The nanobody covers a surface of an ABM domain-containing protein from Ceratobasidium sp. AG-Ba where a helical stretch runs beside a proline-containing loop and the strand that follows it. Nonpolar side chains lie among charged and polar ones here.

Target sequence: MDTNLENLKGKIILHGHITAKEGQAERLQGLAKDIHDYALAGNEPGCLAHKLCRNGNDFLVFEEFASVEAVKAHRESPPFQAFLSEIEGGALSTGPPQMAFYEEV

Starting nanobody: DVQLQASGGGSVQAGGSLRLSCVASQNIFPNAFFGWYRQVPGSQRERVALITEAFQYVAGSVEGRFTISRDNAKNSIYLQMNNLKPEDSAVYYCRAVIHDSYWGQGTQVTVSS

A model of the two together, with the target as the first chain:
């Protein structure tokens, strides 16, 4: 699915899901909130919308980007890199993020 | 426990190519993160690339030159490294994250100018 990002043209719509391990939801929320706040504070002009949502240990993000380049820039952001490091440690989430990408119609 | 075997390192001239392989001891797809990291002595390990079923990342410093891929049937992850530069010289490690984090042994890549 992520390997098809290059085939999408125009604005990119993304939704993602991740589940915190028991006892880790507040930590995951904090890391995810840092990503959200950084992107919307003017650091990422190509991030057009970003909604971070939570139900218990489950998190949903809905994002809109101006281009594939904007998605790539988002993933290089310092808070995104910090988030990657935490989930790579194995203690934060039950598995990797699930993601899907769409063009707006 | 998962065991990872990394291979494919070696010496190459600048501009050359190498392909690193990492074989997992058991089928851990699709629910795993896999990644390649590199380390120069005296420095922290640096994330080079990640792959999951839904997600890929390649560090900006190697974008366009390195490609991560996987072969689920062989429980293998690959790093194709093209247009190698002396600054790419490092020990390369593969990593898998399932419930815990597992590291392979390093494989040395040396790029001479």
């Amino acid at each position: 699915m992520d390997t098809n990002l290059e085939n999408l043209k125009g604005k990119i719509i993304l939704h993602g899901h991740i589940t915190a391990k028991e006892g880790q939801a507040e930590r995951l929320q904090g890391l995810a909130k840092d990503i959200h706040d950084y992107a919307l504070a003017g650091n990422e002009p190509g991030c057009l919308a970003h909604k971070l949502c939570r139900n218990g240990n489950d998190f949903l993000v809905f994002e809109e980007f101006a281009s594939v380049e904007a998605v790539k820039a988002h993933r290089e952001s310092p808070p995104f890199q910090a988030f990657l490091s935490e989930i790579e440690g194995g203690a934060l989430s039950t598995g990797p993020p699930q993601m899907a990408f769409y063009e707006e119609v | 426990d998962v065991q990872l075997q990394a291979s494919g390192g070696g010496s190459v001239q600048a501009g050359g190519s190498l392909r690193l392989s990492c074989v997992a001891s058991q089928n851990i797809f699709p629910n795993a993160f896999f990644g390649w990291y590199r380390q120069v002595p005296g420095s922290q390990r640096e994330r080079v690339a990640l792959i999951t079923e839904a997600f890929q990342y390649v560090a900006g410093s190697v974008e366009g030159r390195f490609t991560i891929s996987r072969d689920n049937a062989k429980n293998s992850i690959y790093l194709q490294m093209n247009n190698l530069k002396p600054e790419d010289s490092a020990v390369y490690y593969c990593r898998a994250v399932i419930h815990d984090s597992y590291w392979g042994q390093g494989t040395q890549v040396t790029v001479s100018s």

All structures and binding outcomes here come from computation, and none has been measured in an assay. Numbering runs sequentially along each chain and follows no antibody scheme.

In the starting model, the binder's Y37, R47, L50, R95 and V97 gather around the target's E88. From CDR2, F55 lies against the target's R75, F80, L84 and M99, while Y57 hydrogen-bonds to E76 and Q81. The binder's F33 and T52 meet the target's P96. Every substitution is made in the binder, on the best design so far.

If F33Y and Y57W are introduced together, the predicted verdict for binding is severe impairment. The original F33, in CDR1, rests on the target's I87, P96 and P97, and Y57 bonds through to E76 and Q81. Both replacements are larger, but the mutant has no reliable pose, and the loss cannot be assigned to either one.

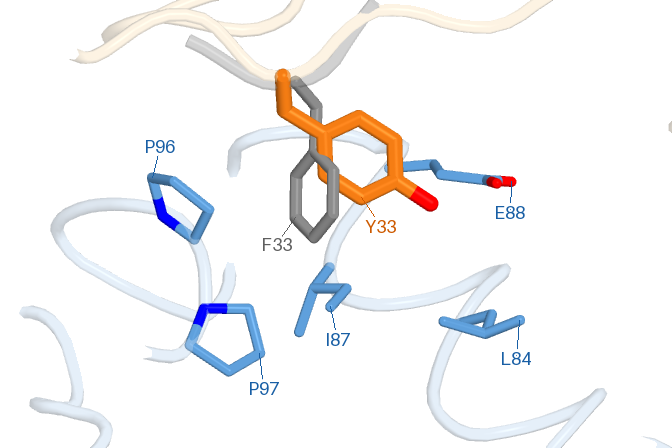
F33Y laid onto the earlier pose near target I87, E88, P96 and P97, with the old side chain gray, the new one orange and target residues blue. In every panel, a dashed line is a polar contact in that particular model; only those that persist from model to model count as bonds in the text.

Introduced alone, Y57F gives a predicted affinity that is compromised. Phenylalanine keeps the ring but lacks the hydroxyl, so it cannot form side-chain hydrogen bonds with the target's E76 and Q81. That is the likely cost, although the model cannot place this mutant with confidence.

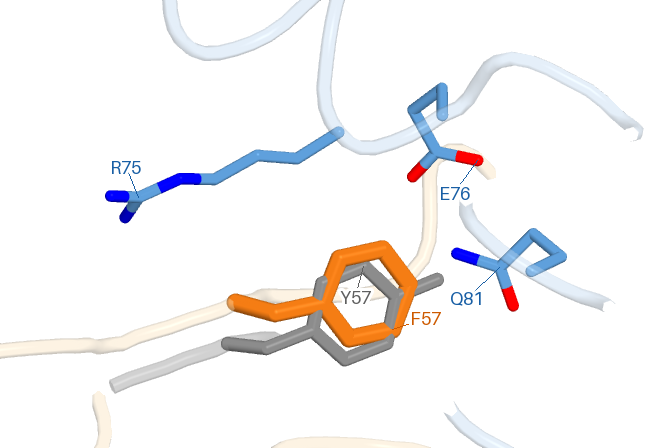
Y57F with target R75, E76 and Q81.

Relative to the starting design, N31D leaves the modelled association essentially unaltered. Asparagine and aspartate alike only graze the target's P96, so this CDR1 position is probably too peripheral for the added charge to matter. The starting design stays in place.

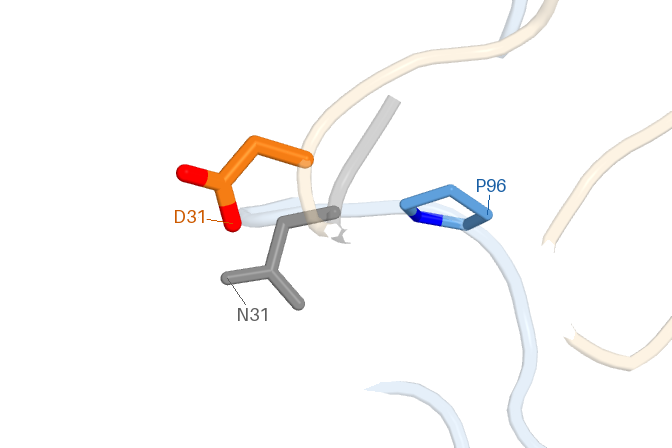
N31D with target P96.

The predicted interaction between the target and the A54Y, Q56L mutant benefits. In CDR2, A54 only brushes the target's N-terminus and the region around P97 and M99, whereas tyrosine reaches far enough to pack against Q98. Position 56 bonds to the target's R75 through its backbone, which leucine does just as glutamine did. The new packing is a plausible explanation, but the substitutions are not separated here. Both carry forward in the best design so far.

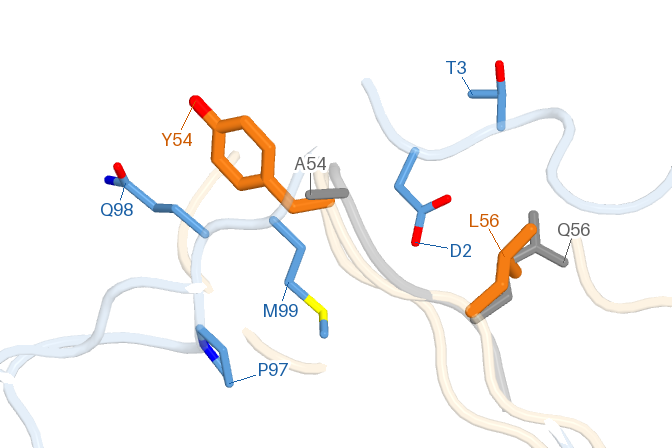
A54Y and Q56L with target D2, T3, P97, Q98 and M99.

If F33Y is now introduced by itself, the computed verdict is impairment. Tyrosine keeps the phenylalanine's contacts with the target's I87, P96 and P97 and adds E88, while the binder's Y57 picks up L84. However, the binder's L50 and R95 stop packing on E88, and R95 loses its hydrogen bond to that residue's backbone. The longer side chain seems to approach the glutamate at its neighbors' expense.

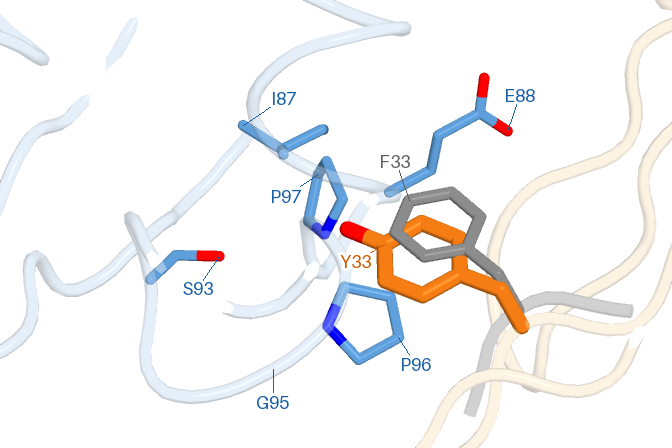
F33Y with target I87, E88, S93, G95, P96 and P97.

Introduced into CDR2, F55Y gives a lower predicted affinity. Phenylalanine nestles among the target's R75, F80, L84 and M99, and tyrosine retains only M99. A backbone hydrogen bond from the binder's H99 to the target's K21 does not make up for this. I read the site as a largely nonpolar recess that accommodates a hydroxyl poorly.

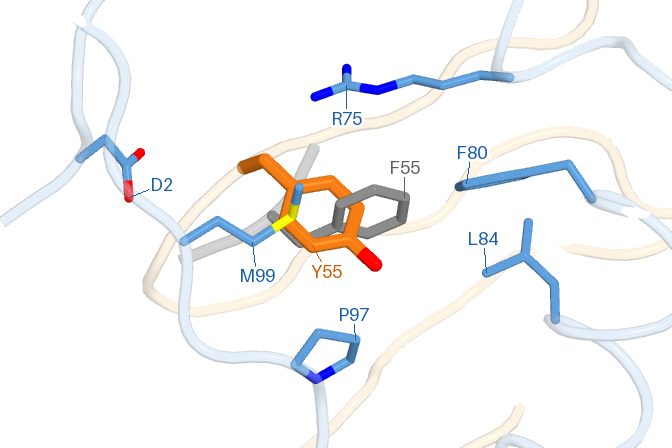
F55Y with target D2, R75, F80, L84, P97 and M99.

Relative to the best design so far, L50R greatly weakens the modelled association. Leucine at this CDR2 position packs against the target's L84 and E88. Arginine might look a natural partner for the glutamate, but the binder's R47 and R95 already serve that role, and another long, charged side chain probably fits badly beside L84. No trustworthy pose emerges to check this.

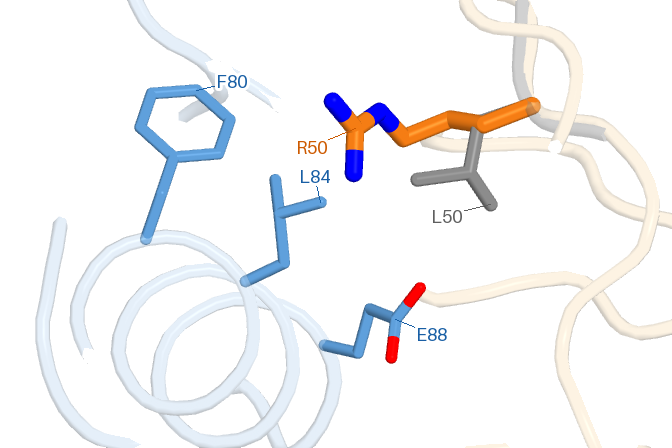
L50R laid onto the earlier pose, with target F80, L84 and E88.

The computed interaction between the target and the V97Y mutant suffers. This CDR3 valine sits against the target's E88. Tyrosine extends to the loop instead, lying on G90 and G95 and hydrogen-bonding to the backbone of S93. Those contacts are apparently worth less than compact packing on the glutamate.

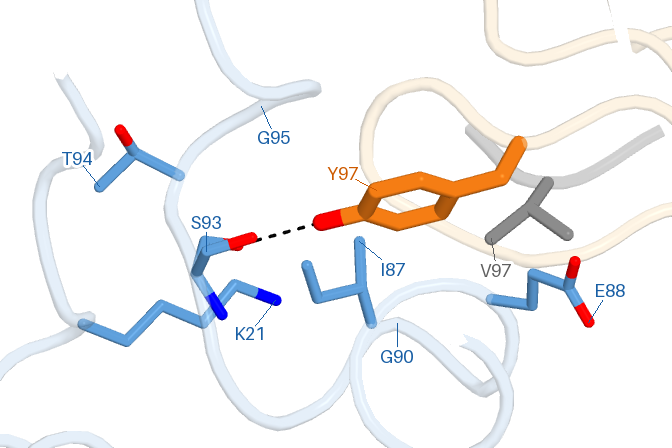
V97Y with target K21, I87, E88, G90, S93, T94 and G95.

If T52I is introduced, the expected verdict for binding is a large impairment. The CDR2 threonine lies directly against the target's P96. Isoleucine is more hydrophobic, which ought to suit a proline ring, but it is also bigger. Crowding is my guess, as the mutant's position on the target is left uncertain.

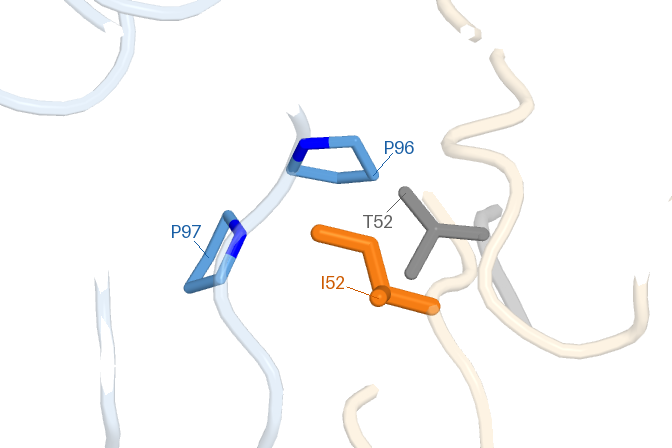
T52I with target P96 and P97.

Introduced as a pair, Y57W and V97A give a modelled affinity that is reduced. Tryptophan exchanges the hydrogen bonds to the target's E76 and Q81 for one to the backbone of R75, and it packs on Q81 and L84. Alanine scarcely reaches E88, which the valine covered. The binder's Y37 and L50 also lose their packing on E88 and F55 leaves F80, although F33 gains E88 and F55 gains P97. Either substitution could be responsible.

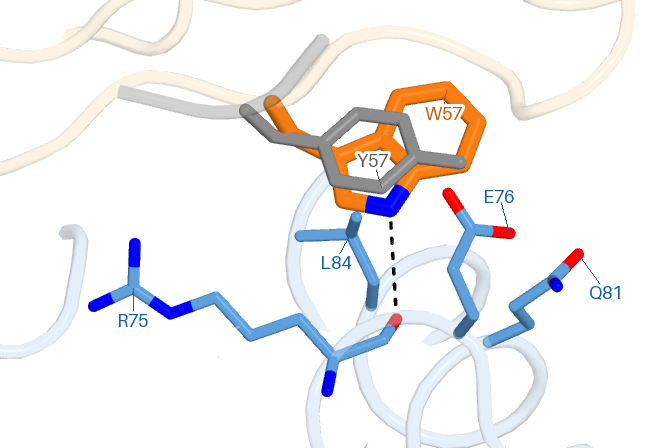
Y57W with target R75, E76, Q81 and L84.

Relative to the best design so far, Y54L weakens the predicted association. Leucine packs on the target's Q98 just as tyrosine does, so the contacts do not explain the difference. A broad, flat ring may simply cover this strand better.

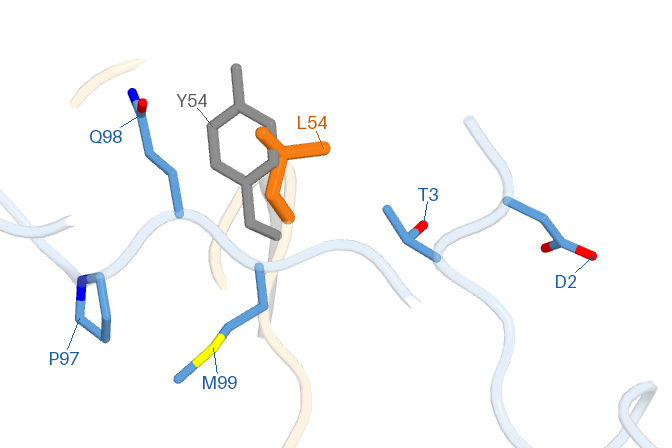
Y54L with target D2, T3, P97, Q98 and M99.

The modelled interaction between the target and the N31K, L50R mutant suffers badly, and no dependable pose is found. N31 makes only a glancing contact with the target's P96, while L50 is seated on L84 and E88. L50R alone is already very damaging in the predictions, so we learn little about the lysine.

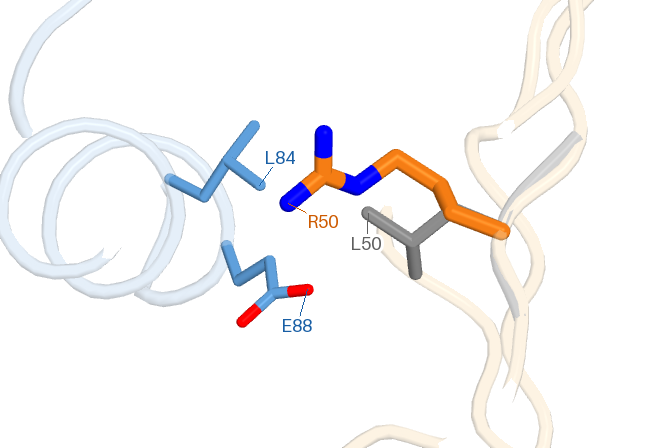
L50R laid onto the earlier pose, with target L84 and E88.

If Y57H is introduced, the predicted verdict is impairment. Histidine keeps a hydrogen bond to the target's Q81 and packs on L84, but gives up E76 altogether. The binder's F55 shifts from R75 and F80 toward P97, and F33 gains packing on E88 as Y37 loses it. Taken with the phenylalanine and tryptophan mutants, this suggests that tyrosine has the particular length and polar tip needed to bridge E76 and Q81.

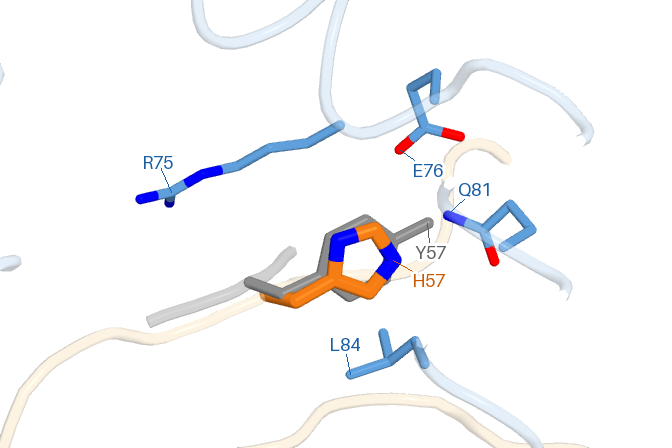
Y57H with target R75, E76, Q81 and L84.

Introduced into CDR3, S101Y gives a computed affinity that is severely compromised. The serine is at the margin of the target's E88 and contributes little directly. A large ring might disturb the loop or the binder residues around that glutamate, but without a credible pose this remains conjecture.

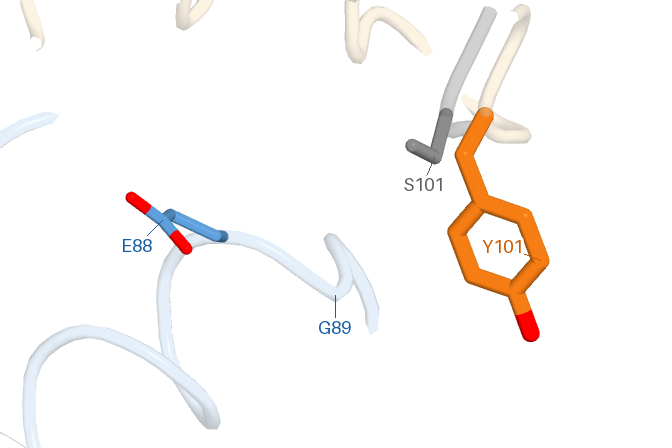
S101Y with target E88 and G89.

Relative to the best design so far, F33L strengthens the predicted association. Phenylalanine packs on the target's I87, P96 and P97, whereas leucine only skims I87 and E88, and the binder's R95 loses its salt bridge to E88. The contacts therefore do not account for the gain. Since the larger tyrosine does worse than phenylalanine, relief of crowding is one possibility. L33 joins Y54 and L56 in the best design so far.

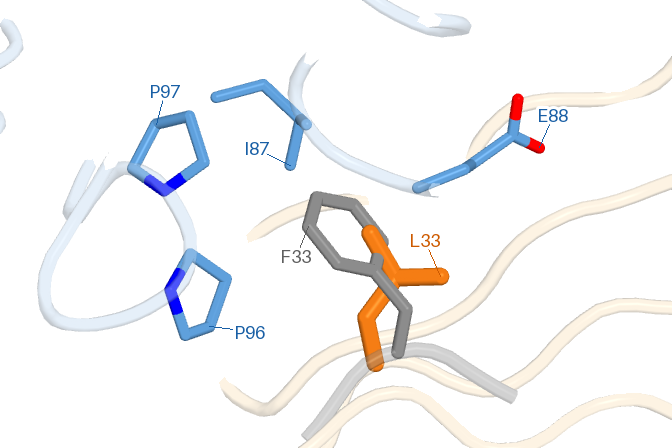
F33L with target I87, E88, P96 and P97.

The predicted interaction between the target and the L33T mutant suffers heavily. Light as the leucine's contact with the target's I87 and E88 is, replacing it with a short, polar, beta-branched residue leaves the pose unresolved. Smaller is not always better here, and the position seems to prefer a nonpolar side chain of moderate size.

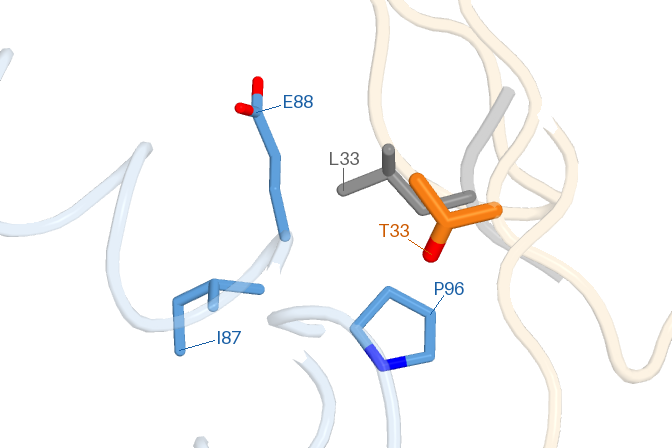
L33T with target I87, E88 and P96.

If L50M and Y57R are introduced together, the modelled verdict is severe impairment. Methionine puts a more flexible chain where leucine meets the target's L84 and E88. Arginine replaces a ring that packs on R75 and E76 and bonds to E76 and Q81, and it would bring positive charge near the target's own R75. The complex cannot be modelled reliably, and neither substitution can be singled out.

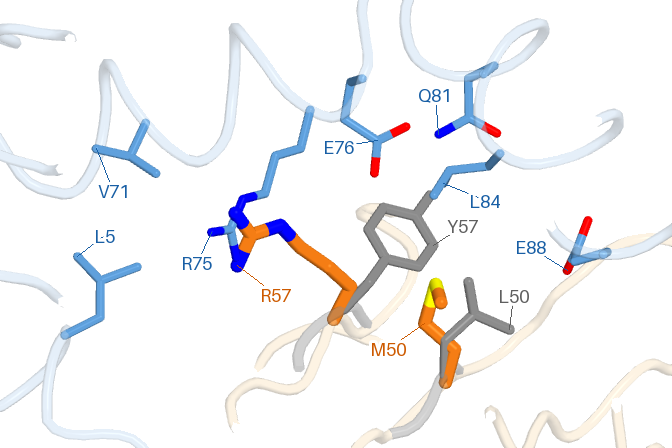
Y57R and L50M laid onto the earlier pose, with target V71, R75, E76, Q81, L84 and E88.

Introduced into CDR2, T52A gives a predicted affinity that is greatly improved. Alanine packs on the target's P96 as threonine did, and the differences appear in its neighbors. The binder's Y54 trades packing on the target's M99 for a backbone-to-backbone hydrogen bond with it, F55 gains P97, and Y57 gains L84. Removing bulk probably lets the loop settle against the target, which also fits the poor result with isoleucine. The substitution is kept.

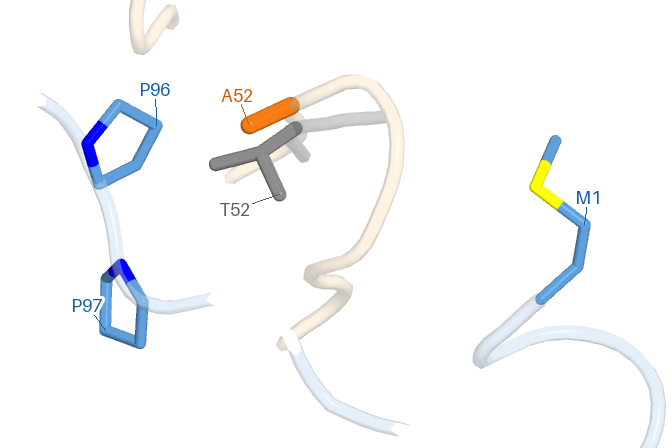
T52A with target M1, P96 and P97.

That mutant is the best design overall, carrying F33L, T52A, A54Y and Q56L. It is predicted to bind far better than the starting nanobody, and its interface is modelled with confidence.

Final nanobody: DVQLQASGGGSVQAGGSLRLSCVASQNIFPNALFGWYRQVPGSQRERVALIAEYFLYVAGSVEGRFTISRDNAKNSIYLQMNNLKPEDSAVYYCRAVIHDSYWGQGTQVTVSS

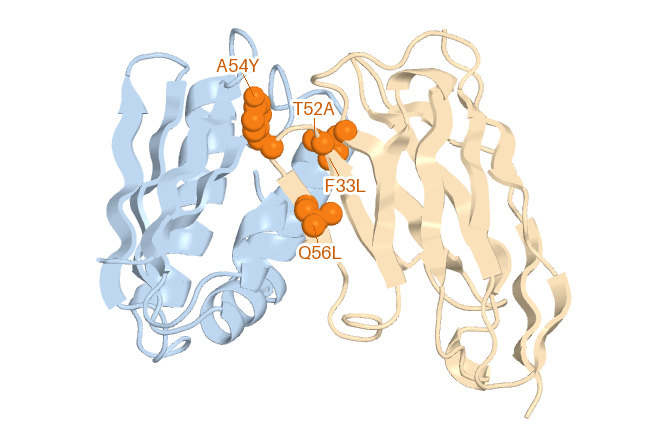
The whole final complex, with the target pale blue, the binder pale orange and side chains that differ from the start as orange spheres.

Against this target, the predictions favor a closely seated CDR2. They favor a very small side chain at binder position 52, facing the target's P96, and a medium aliphatic one at 33, where leucine also packs on P96 in the final model. They prefer phenylalanine at 55 for the nonpolar patch of F80, L84, P97 and M99, and tyrosine at 57 to bridge E76 and Q81. Tyrosine at 54 covers the target's M1 and Q98 while its backbone pairs with M99. Position 56 holds D2 and R75 through its backbone, though the value of leucine there is never isolated.

On the helix, the predictions favor keeping the compact, nonpolar L50 and V97 against the target's E88. The binder's Y37, R47 and R95 supply that glutamate's polar partners, and R47 also bonds to Q81 and S85. These residues are never varied, nor is the binder's E63, which pairs with the target's K72, so their importance rests on the model alone.

The changes to avoid, as computed, are added bulk at binder positions 52, 97 and 101, arginine at 50, a hydroxyl-bearing side chain at 33 or 55, and loss of the tyrosine at 54 or 57. The favored side chains fit their own sites while leaving their neighbors room to reach the target.